Designing a minibinder against the heme response regulator HssR

The surface our binder covers on HssR, a heme response regulator from Vagococcus, consists of one face of a helix, a neighboring loop and the start of another helix. The binder is an 88-residue miniprotein that lays two helices across it. All structures and changes in binding described here are computed predictions, and none has been measured.

Target sequence: MPTILVIDDDRRINEFITIALEQEGFHVISALDGEEGLSIIEKNTIDLIVLDIMMPKVDGWEVASYLQQLNLDLPVLMLSAKGQLEDKLQGFKLGIADYLQKPFLIEELVARIHAILSRYQKGIEEKQVIGNTTLDSGAAQLVVAGVSHNLPKKELKLLQYFWQHTGQVLSREQVLNQVWGLDFEGDGRTLDVHVKRLRDKLISSDLQITSVRGLGYKLEEHVDEKN

Starting binder: MSEEERERAEAAFKALLRLLLIYMTSDDKDLKRQILRQMRKILKNYPQLAERFADERELIKEILESPEYPEFKEFFEEVREIIRRRRQ

Predicted structure:
């Protein structure tokens, strides 16, 4: 069940969108300003953001710019006012997934949300296999020697990054920037905790995450030593 | 009716009441039209809720007696038609 964050300072419009999206089977979280929205993103797993442009103090463009800097791979659908063609060009530069001009039909919003989620999920749904280990990104599952493990979103994202670079040493900074974003303010031990959790799930795997002293981490195929 | 269907119908009824509250407290005509469209959609999918919705008599009576809600009166005639069809 996808989770949608709706950021719009108009309480009545925000509530209407929330009700309509809940009726479509989405899990919806509401925010009435950009700061609340960003706090929710930091504490929750969000699949798509519906973001109003015209908000007091911190407008939707400021929120979108901040999200781009975080490199969260999180699709944003902007709600725009009539006659803001220049906003479409700005949104393209910020990597906005789509636009919807006000006034809009709720059915159009729903259709665009489905289209965006389909594109993002299609890019992740491939099963990747190395040895006895399968990463099913679409199901957020790691299968090791026939045993399934659920992957929380950060563990999934971390393992996907390692998998794409199998055999390559990735520095701690590269991994933190890619998975948690450039403005990550947490303890650097957050990476080490997530690597440990992945290692625990990889115990019987043909793959292992190796610490490379002074450099970082590497996902590689485990080679049995014949003694 | 399965337990899953009962849960969806109850959520739909709660959505109707929430939409009605927004309708009554908003002065945005475009939003009000969209709310009525959404309420029609819910009742099309869950016509069994029409009688229960109409039984919110204190709130509905206040709206129907007011000259301020002509589009709601038209919508409510559609609700009555659903109820009438289901009793036959």
């Amino acid at each position: 069940m996808p989770t949608i964050l709706v950021i719009d300072d108009d309480r009545r419009i925000n509530e209407f969108i929330t009700i309509a999206l809940e009726q479509e089977g989405f899990h919806v979280i509401s925010a009435l300003d950009g700061e609340e929205g960003l706090s929710i993103i930091e504490k929750n797993t969000i699949d798509l953001i519906v973001l109003d442009i015209m908000m007091p103090k911190v407008d939707g463009w400021e929120v979108a710019s901040y999200l781009q800097q975080l490199n969260l791979d999180l699709p944003v659908l902007m709600l725009s006012a009539k006659g803001q063609l220049e906003d479409k060009l700005q949104g393209f530069k910020l990597g906005i997934a789509d636009y919807l001009q006000k006034p809009f039909l709720i059915e159009e919003l729903v259709a665009r949300i489905h289209a965006i989620l389909s594109r993002y999920q299609k890019g992740i749904e491939e099963k990747q296999v190395i040895g006895n280990t399968t990463l099913d990104s679409g199901a957020a599952q790691l299968v090791v020697a026939g045993v399934s493990h659920n992957l929380p979103k950060k563990e999934l994202k971390l393992l996907q990054y390692f998998w794409q670079h199998t055999g390559q040493v990735l520095s701690r900074e590269q991994v933190l920037n890619q998975v948690w974003g450039l403005d990550f303010e947490g303890d650097g031990r957050t990476l080490d905790v997530h690597v440990k959790r992945l290692r625990d799930k990889l115990i019987s795997s043909d793959l292992q995450i190796t610490s490379v002293r002074g450099l970082g981490y590497k996902l590689e195929e485990h080679v049995d030593e014949k003694n | 009716m399965s337990e899953e269907e009962r849960e969806r119908a109850e959520a739909a009824f709660k959505a109707l009441l929430r939409l009605l509250l927004i309708y009554m407290t908003s002065d945005d005509k475009d939003l009000k039209r969209q709310i009525l469209r959404q309420m029609r959609k819910i009742l099309k999918n869950y016509p069994q809720l029409a009688e229960r919705f109409a039984d919110e008599r204190e709130l509905i009576k206040e709206i129907l007696e007011s000259p301020e809600y002509p589009e709601f009166k038209e919508f409510f005639e559609e609700v009555r038609e659903i109820i009438r069809r289901r009793r036959q």

The target offers a nonpolar patch, including F16, I19 and A20, bordered by polar R12, E15, E22, Q23, E24 and E107. Each variant is compared with the working design, meaning the best so far, and every substitution is in the binder.

Does K41→N make the binder stick better to the target?

Result: No, predicted binding is far worse. K41, on the binder's second helix, forms a salt bridge with target E24, whereas the shorter, neutral asparagine hydrogen-bonds to target E107. In this setting that appears to be a poor exchange, and we keep lysine.

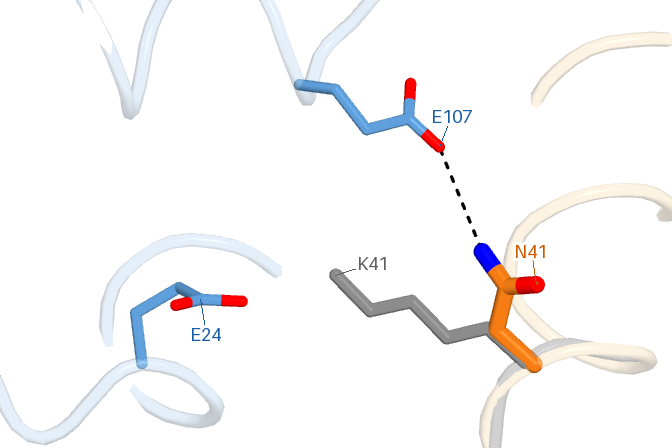
K41→N beside target E24 and E107, with the old side chain gray, the new one orange and target residues blue. Throughout, dashed lines are the polar contacts of just the one model drawn; the discussion ignores those that don't recur across predictions.

Can you tell whether A15→L affects how the binder binds?

Result: It seems to: predicted binding weakens sharply. A15, on the first helix, rests against target Q23, and with leucine the binder has no reliable placement. There may be little room for a larger side chain.

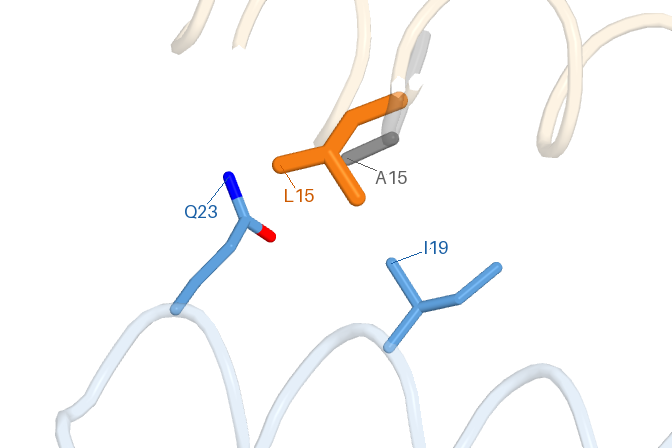
A15→L with target I19 and Q23.

Does A15→V + I22→V do anything to binding at all?

Result: Yes, it is predicted to weaken it greatly. V15 still meets target Q23, but shortening I22, also on the first helix, loses target F16 while retaining R12 and E15. Elsewhere, binder D30 gains target P103 and binder Q38 gains target I106 and E107, while the K41 salt bridge disappears. New contacts need not mean a better design, and neither substitution can be blamed alone.

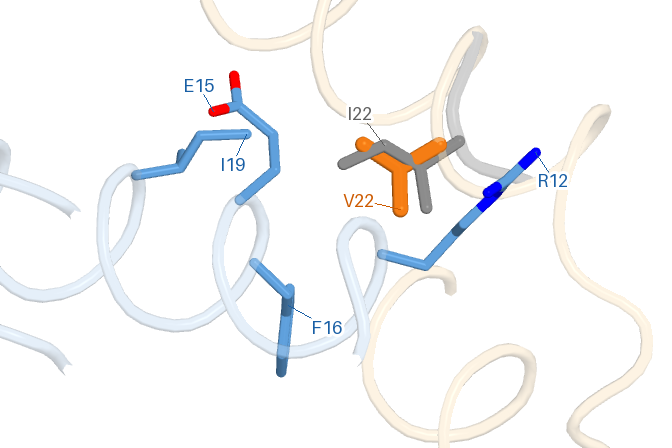
I22→V with target R12, E15, F16 and I19.

Does R18→Q + S26→T + L31→I + Q34→M give the binder a better grip?

Result: No, computed binding is much worse, and the binder's position becomes uncertain. Beforehand, R18 pairs with target E15 and E22, loop residue S26 grazes target R12, L31 lies against target R12 and F16, and Q34 reaches target F16 and the backbone nearby. Removing arginine's charge beside two glutamates is a plausible cost, though four simultaneous changes leave the cause open.

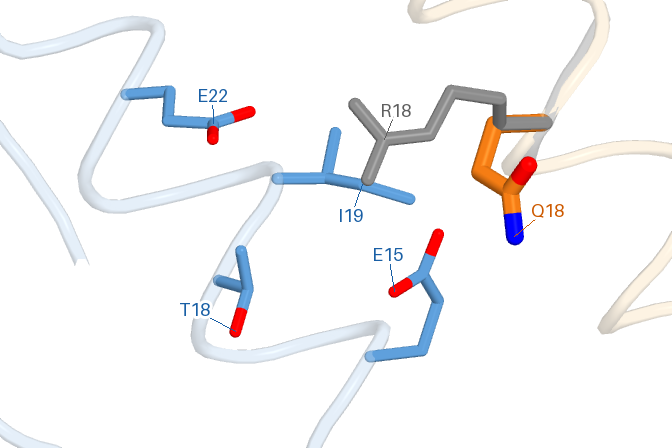
R18→Q overlaid on the working design's pose, with target E15, I19 and E22.

Would you expect A12→S + Q34→M to affect binding?

Result: It seems to: predicted binding improves. On the first helix, A12 only brushes target Q23, whereas serine hydrogen-bonds to it. On the second, Q34 touches target F16 and L105 and hydrogen-bonds to the backbone of F104 and I106. Methionine gives up those bonds and lies against target F16 and P103, nonpolar rings that suit its flexible, greasy chain. Either change could supply the gain, and both enter the working design.

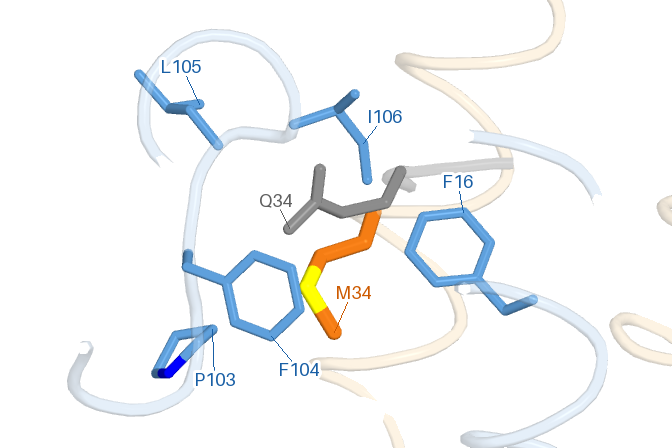
Q34→M with target F16, P103, F104, L105 and I106.

Does M34→G + R37→V make any difference to binding?

Result: Yes, it weakens it in the prediction. Glycine has no side chain to cover target F16 and P103, and scarcely reaches F16. One turn along, R37 leans on target L105 and pairs with E107, while valine holds no lasting contact. Lost packing, the lost salt bridge and glycine's tendency to loosen helices could all contribute.

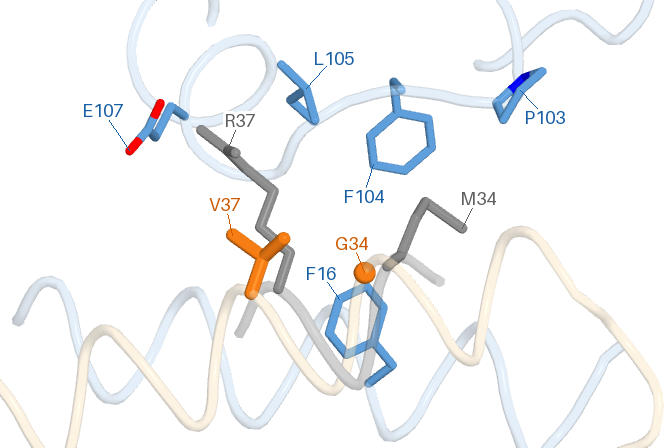
M34→G + R37→V with target F16, P103, L105 and E107.

Does L31→Y help the binder hold on to the target?

Result: No, modelled binding is far worse. In the working design, this second-helix leucine nestles among target R12, I13 and F16, and tyrosine retains only I13. Its large, flat ring probably cannot fit the space that leucine fills.

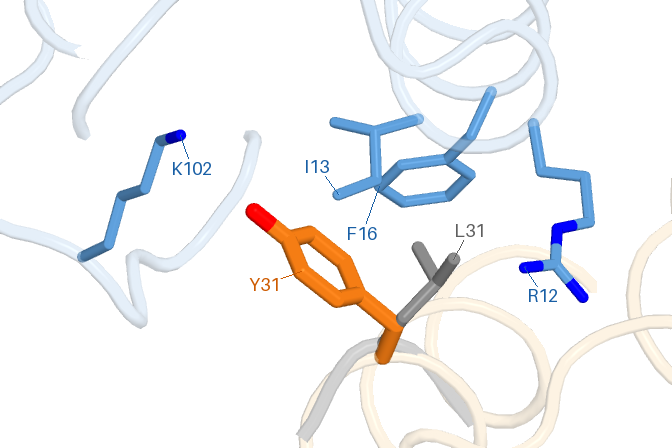
L31→Y with target R12, I13, F16 and K102.

Can you say whether I22→Q affects binding?

Result: It seems to: predicted binding falls steeply. Isoleucine sits against target R12, E15 and F16, and with glutamine no dependable arrangement emerges. Even charged residues have hydrocarbon stems, which may explain why a nonpolar side chain suits these neighbors better than an amide.

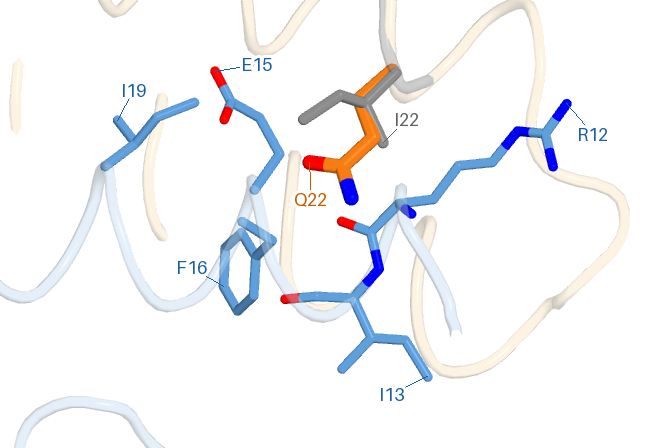
I22→Q overlaid on the working design's pose, with target R12, E15 and F16.

Does I22→T + D30→E do anything to binding?

Result: Yes, it is expected to weaken it. Smaller and more polar, threonine keeps target R12 but loses E15 and F16. On the second helix, D30 rests on target P103, which the longer glutamate hardly touches. Both positions lose packing, so they may share the blame.

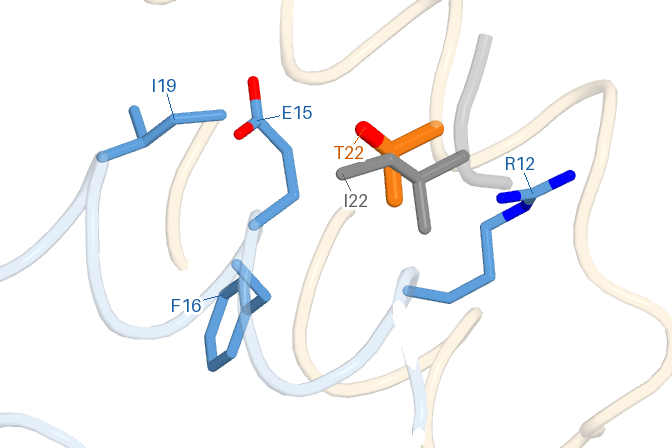
I22→T with target R12, E15, F16 and I19.

Does Q38→L make the binder stick better?

Result: Yes, predicted binding improves. This second-helix position contacts target F16 and A20 both before and after. With the partners unchanged, the likely explanation is chemical: leucine covers a nonpolar surface without burying an amide that would prefer hydrogen bonds. L38 joins the working design.

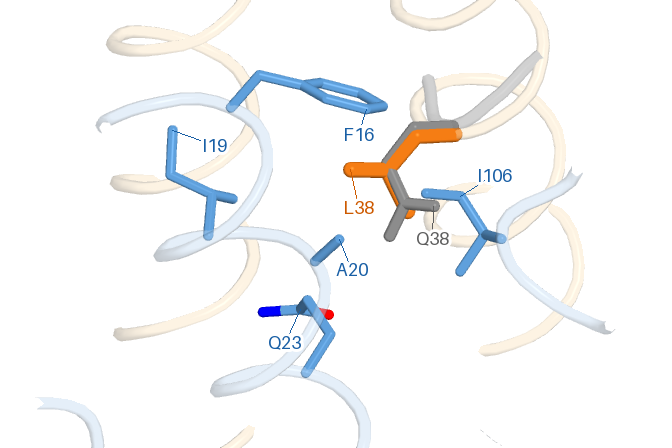
Q38→L with target F16, I19, A20 and I106.

Do you think M1→P + S26→T + R37→E + N45→R affects binding?

Result: It seems to: computed binding improves. Binder positions 1 and 45 have no persistent target contact in either form, and position 26 only skims target R12. R37→E surrenders packing with target L105 and the salt bridge to E107, leaving a glancing touch on I106. These direct contacts do not explain the gain. Elsewhere, binder L31 picks up target I13 again and binder L38 gains target I106, so the helix may settle more snugly. We carry all four forward without crediting any one.

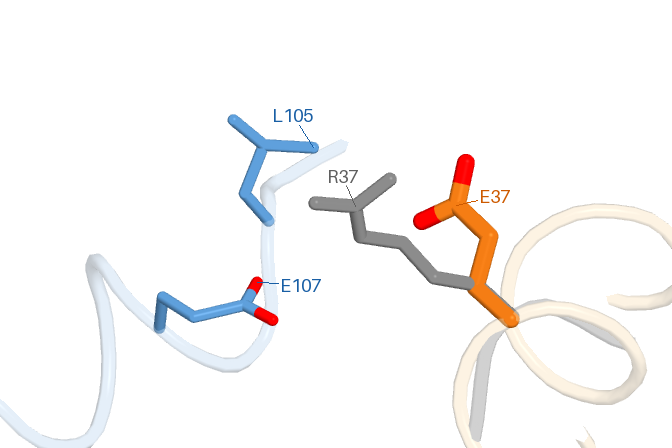
R37→E with target L105 and E107.

Does S12→K + A15→E + L19→M + I22→M change binding at all?

Result: Yes, it greatly weakens predicted binding, leaving no trustworthy picture of the complex. In the working design, S12 hydrogen-bonds to target Q23, A15 grazes target I19 and Q23, L19 covers target F16 and I19, and I22 meets target R12 and E15. Four longer side chains, two of them charged, may disrupt the fit of the first helix.

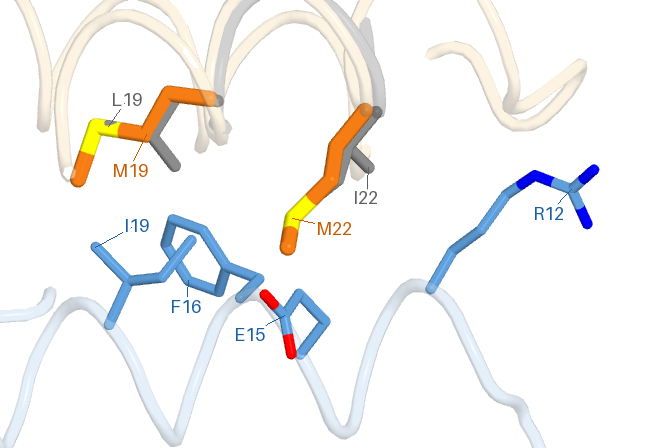
L19→M + I22→M overlaid on the working design's pose, with target R12, E15, F16 and I19.

Does K41→N make the present working design stick better?

Result: No, predicted binding stays roughly where it was. The salt bridge to target E24 goes, asparagine finds no steady partner, and binder E37 comes close to the like-charged target E107. These contacts do not explain why a substitution so costly in the starting design is now tolerated. Perhaps better packing elsewhere makes the bridge less necessary. The working design keeps K41.

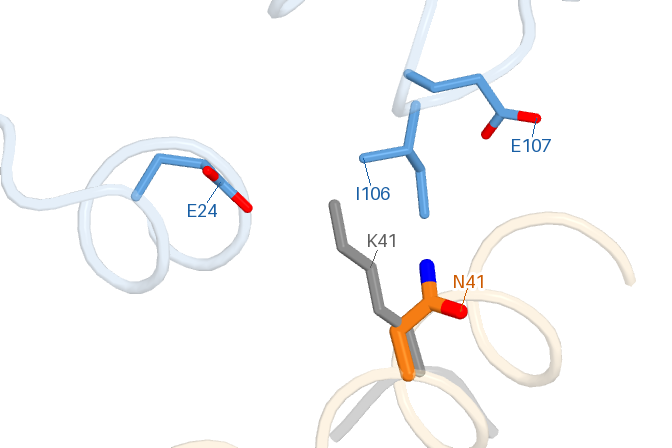
K41→N with target E24, I106 and E107.

Can you tell whether A15→P + I35→M affects binding?

Result: It seems to: modelled binding is far weaker, with no clear docking position. A15 lightly touches target I19 and Q23, while I35, on the second helix, presses on target F16. Proline lacks the backbone hydrogen that a helix uses for bonding and may distort the first helix, but methionine could also disturb the packing.

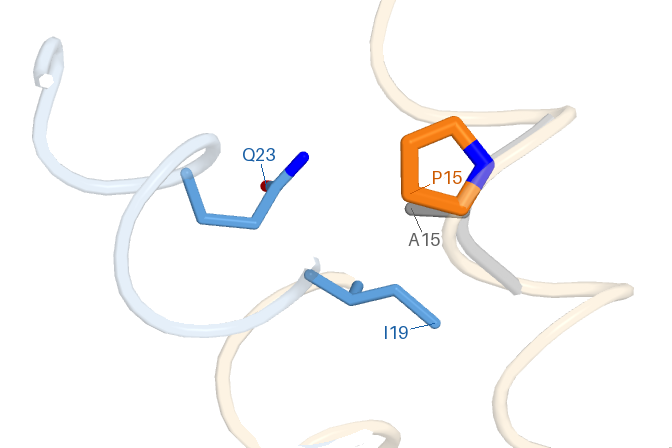
A15→P overlaid on the working design's pose, with target I19 and Q23.

Does A15→S + R18→Q + L19→Y + I22→V have any effect on binding?

Result: Yes, it is predicted to weaken it severely, and the new contacts cannot be assigned reliably. The variant adds a hydroxyl near target Q23, removes the charge that pairs with target E15 and E22, enlarges the side chain over target F16 and I19, and shortens the one against target R12. Any of these first-helix changes might contribute.

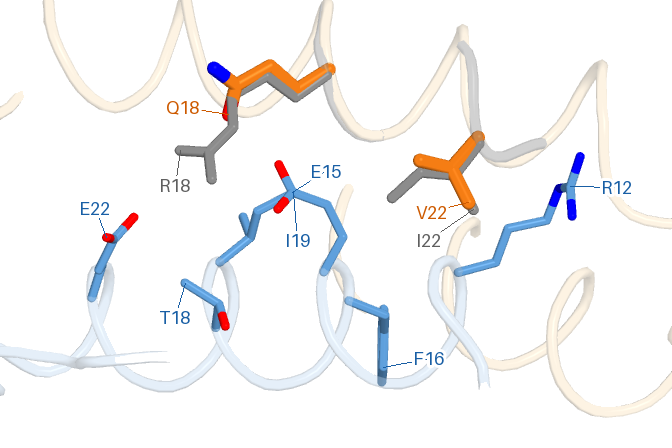
R18→Q + I22→V overlaid on the working design's pose, with target R12, E15, F16 and E22.

Does S12→Y + R18→E + L31→N + L38→F tighten the binder's hold?

Result: No, computed binding is far worse, and the binder cannot be placed with confidence. Tyrosine replaces the small serine bonded to target Q23, and E18 would face the target's negative E15 and E22. Asparagine brings polarity where L31 meets target R12, I13 and F16, while phenylalanine adds bulk where L38 fits among target F16, I19, A20 and I106. Repulsion and poor fit are both plausible, but we cannot separate them.

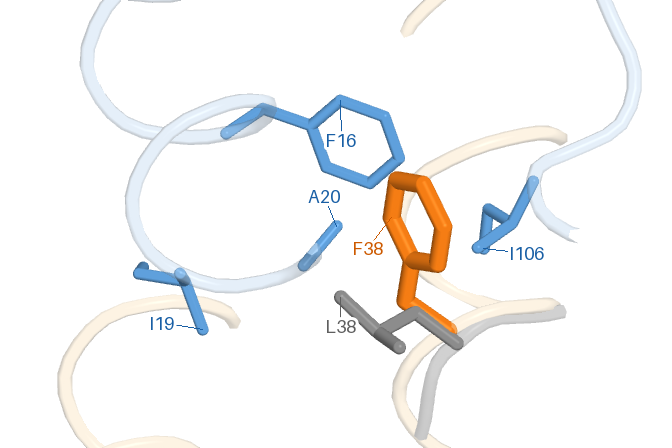
L38→F overlaid on the working design's pose, with target F16, I19, A20 and I106.

The best design overall carries M1→P + A12→S + S26→T + Q34→M + R37→E + Q38→L + N45→R. It is predicted to bind far better than the start, with a confidently modelled interface.

Final binder: PSEEERERAEASFKALLRLLLIYMTTDDKDLKRMILELMRKILKRYPQLAERFADERELIKEILESPEYPEFKEFFEEVREIIRRRRQ

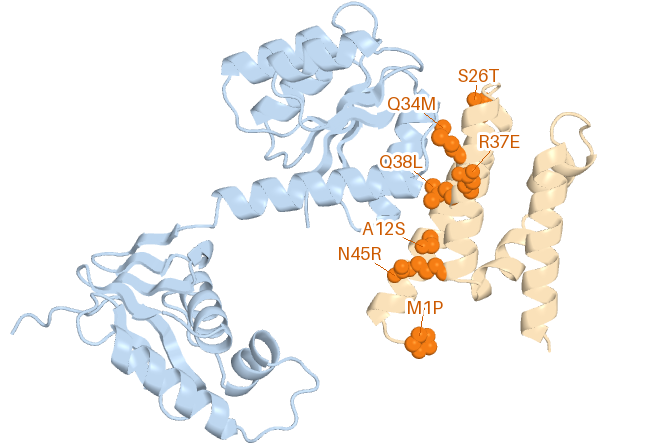
The final complex, with the target pale blue, the binder pale orange and side chains that differ from the start as orange spheres.

So what does this target want from a binder? The predictions favor nonpolar side chains around target F16, supplied by binder L19, L31, M34, I35 and L38, with leucine at 38 the one gain traced to a single substitution. Beside them, they favor isoleucine at 22, against target R12 and E15, and a small alanine at 15. At the rim they favor matched polar partners: positive R18 for target E15 and E22, and hydrogen bonds from S12 to target Q23 and from T25 to target R12, though none of these is tested alone. The value of K41's salt bridge to target E24 depends on the surrounding design.

The predictions argue against extra bulk at binder positions 15 and 31 and against a polar residue at 22. Variants that shorten 22, strip the side chain from 34 or remove the positive charge at 18 also fare worse, although always in company with other substitutions.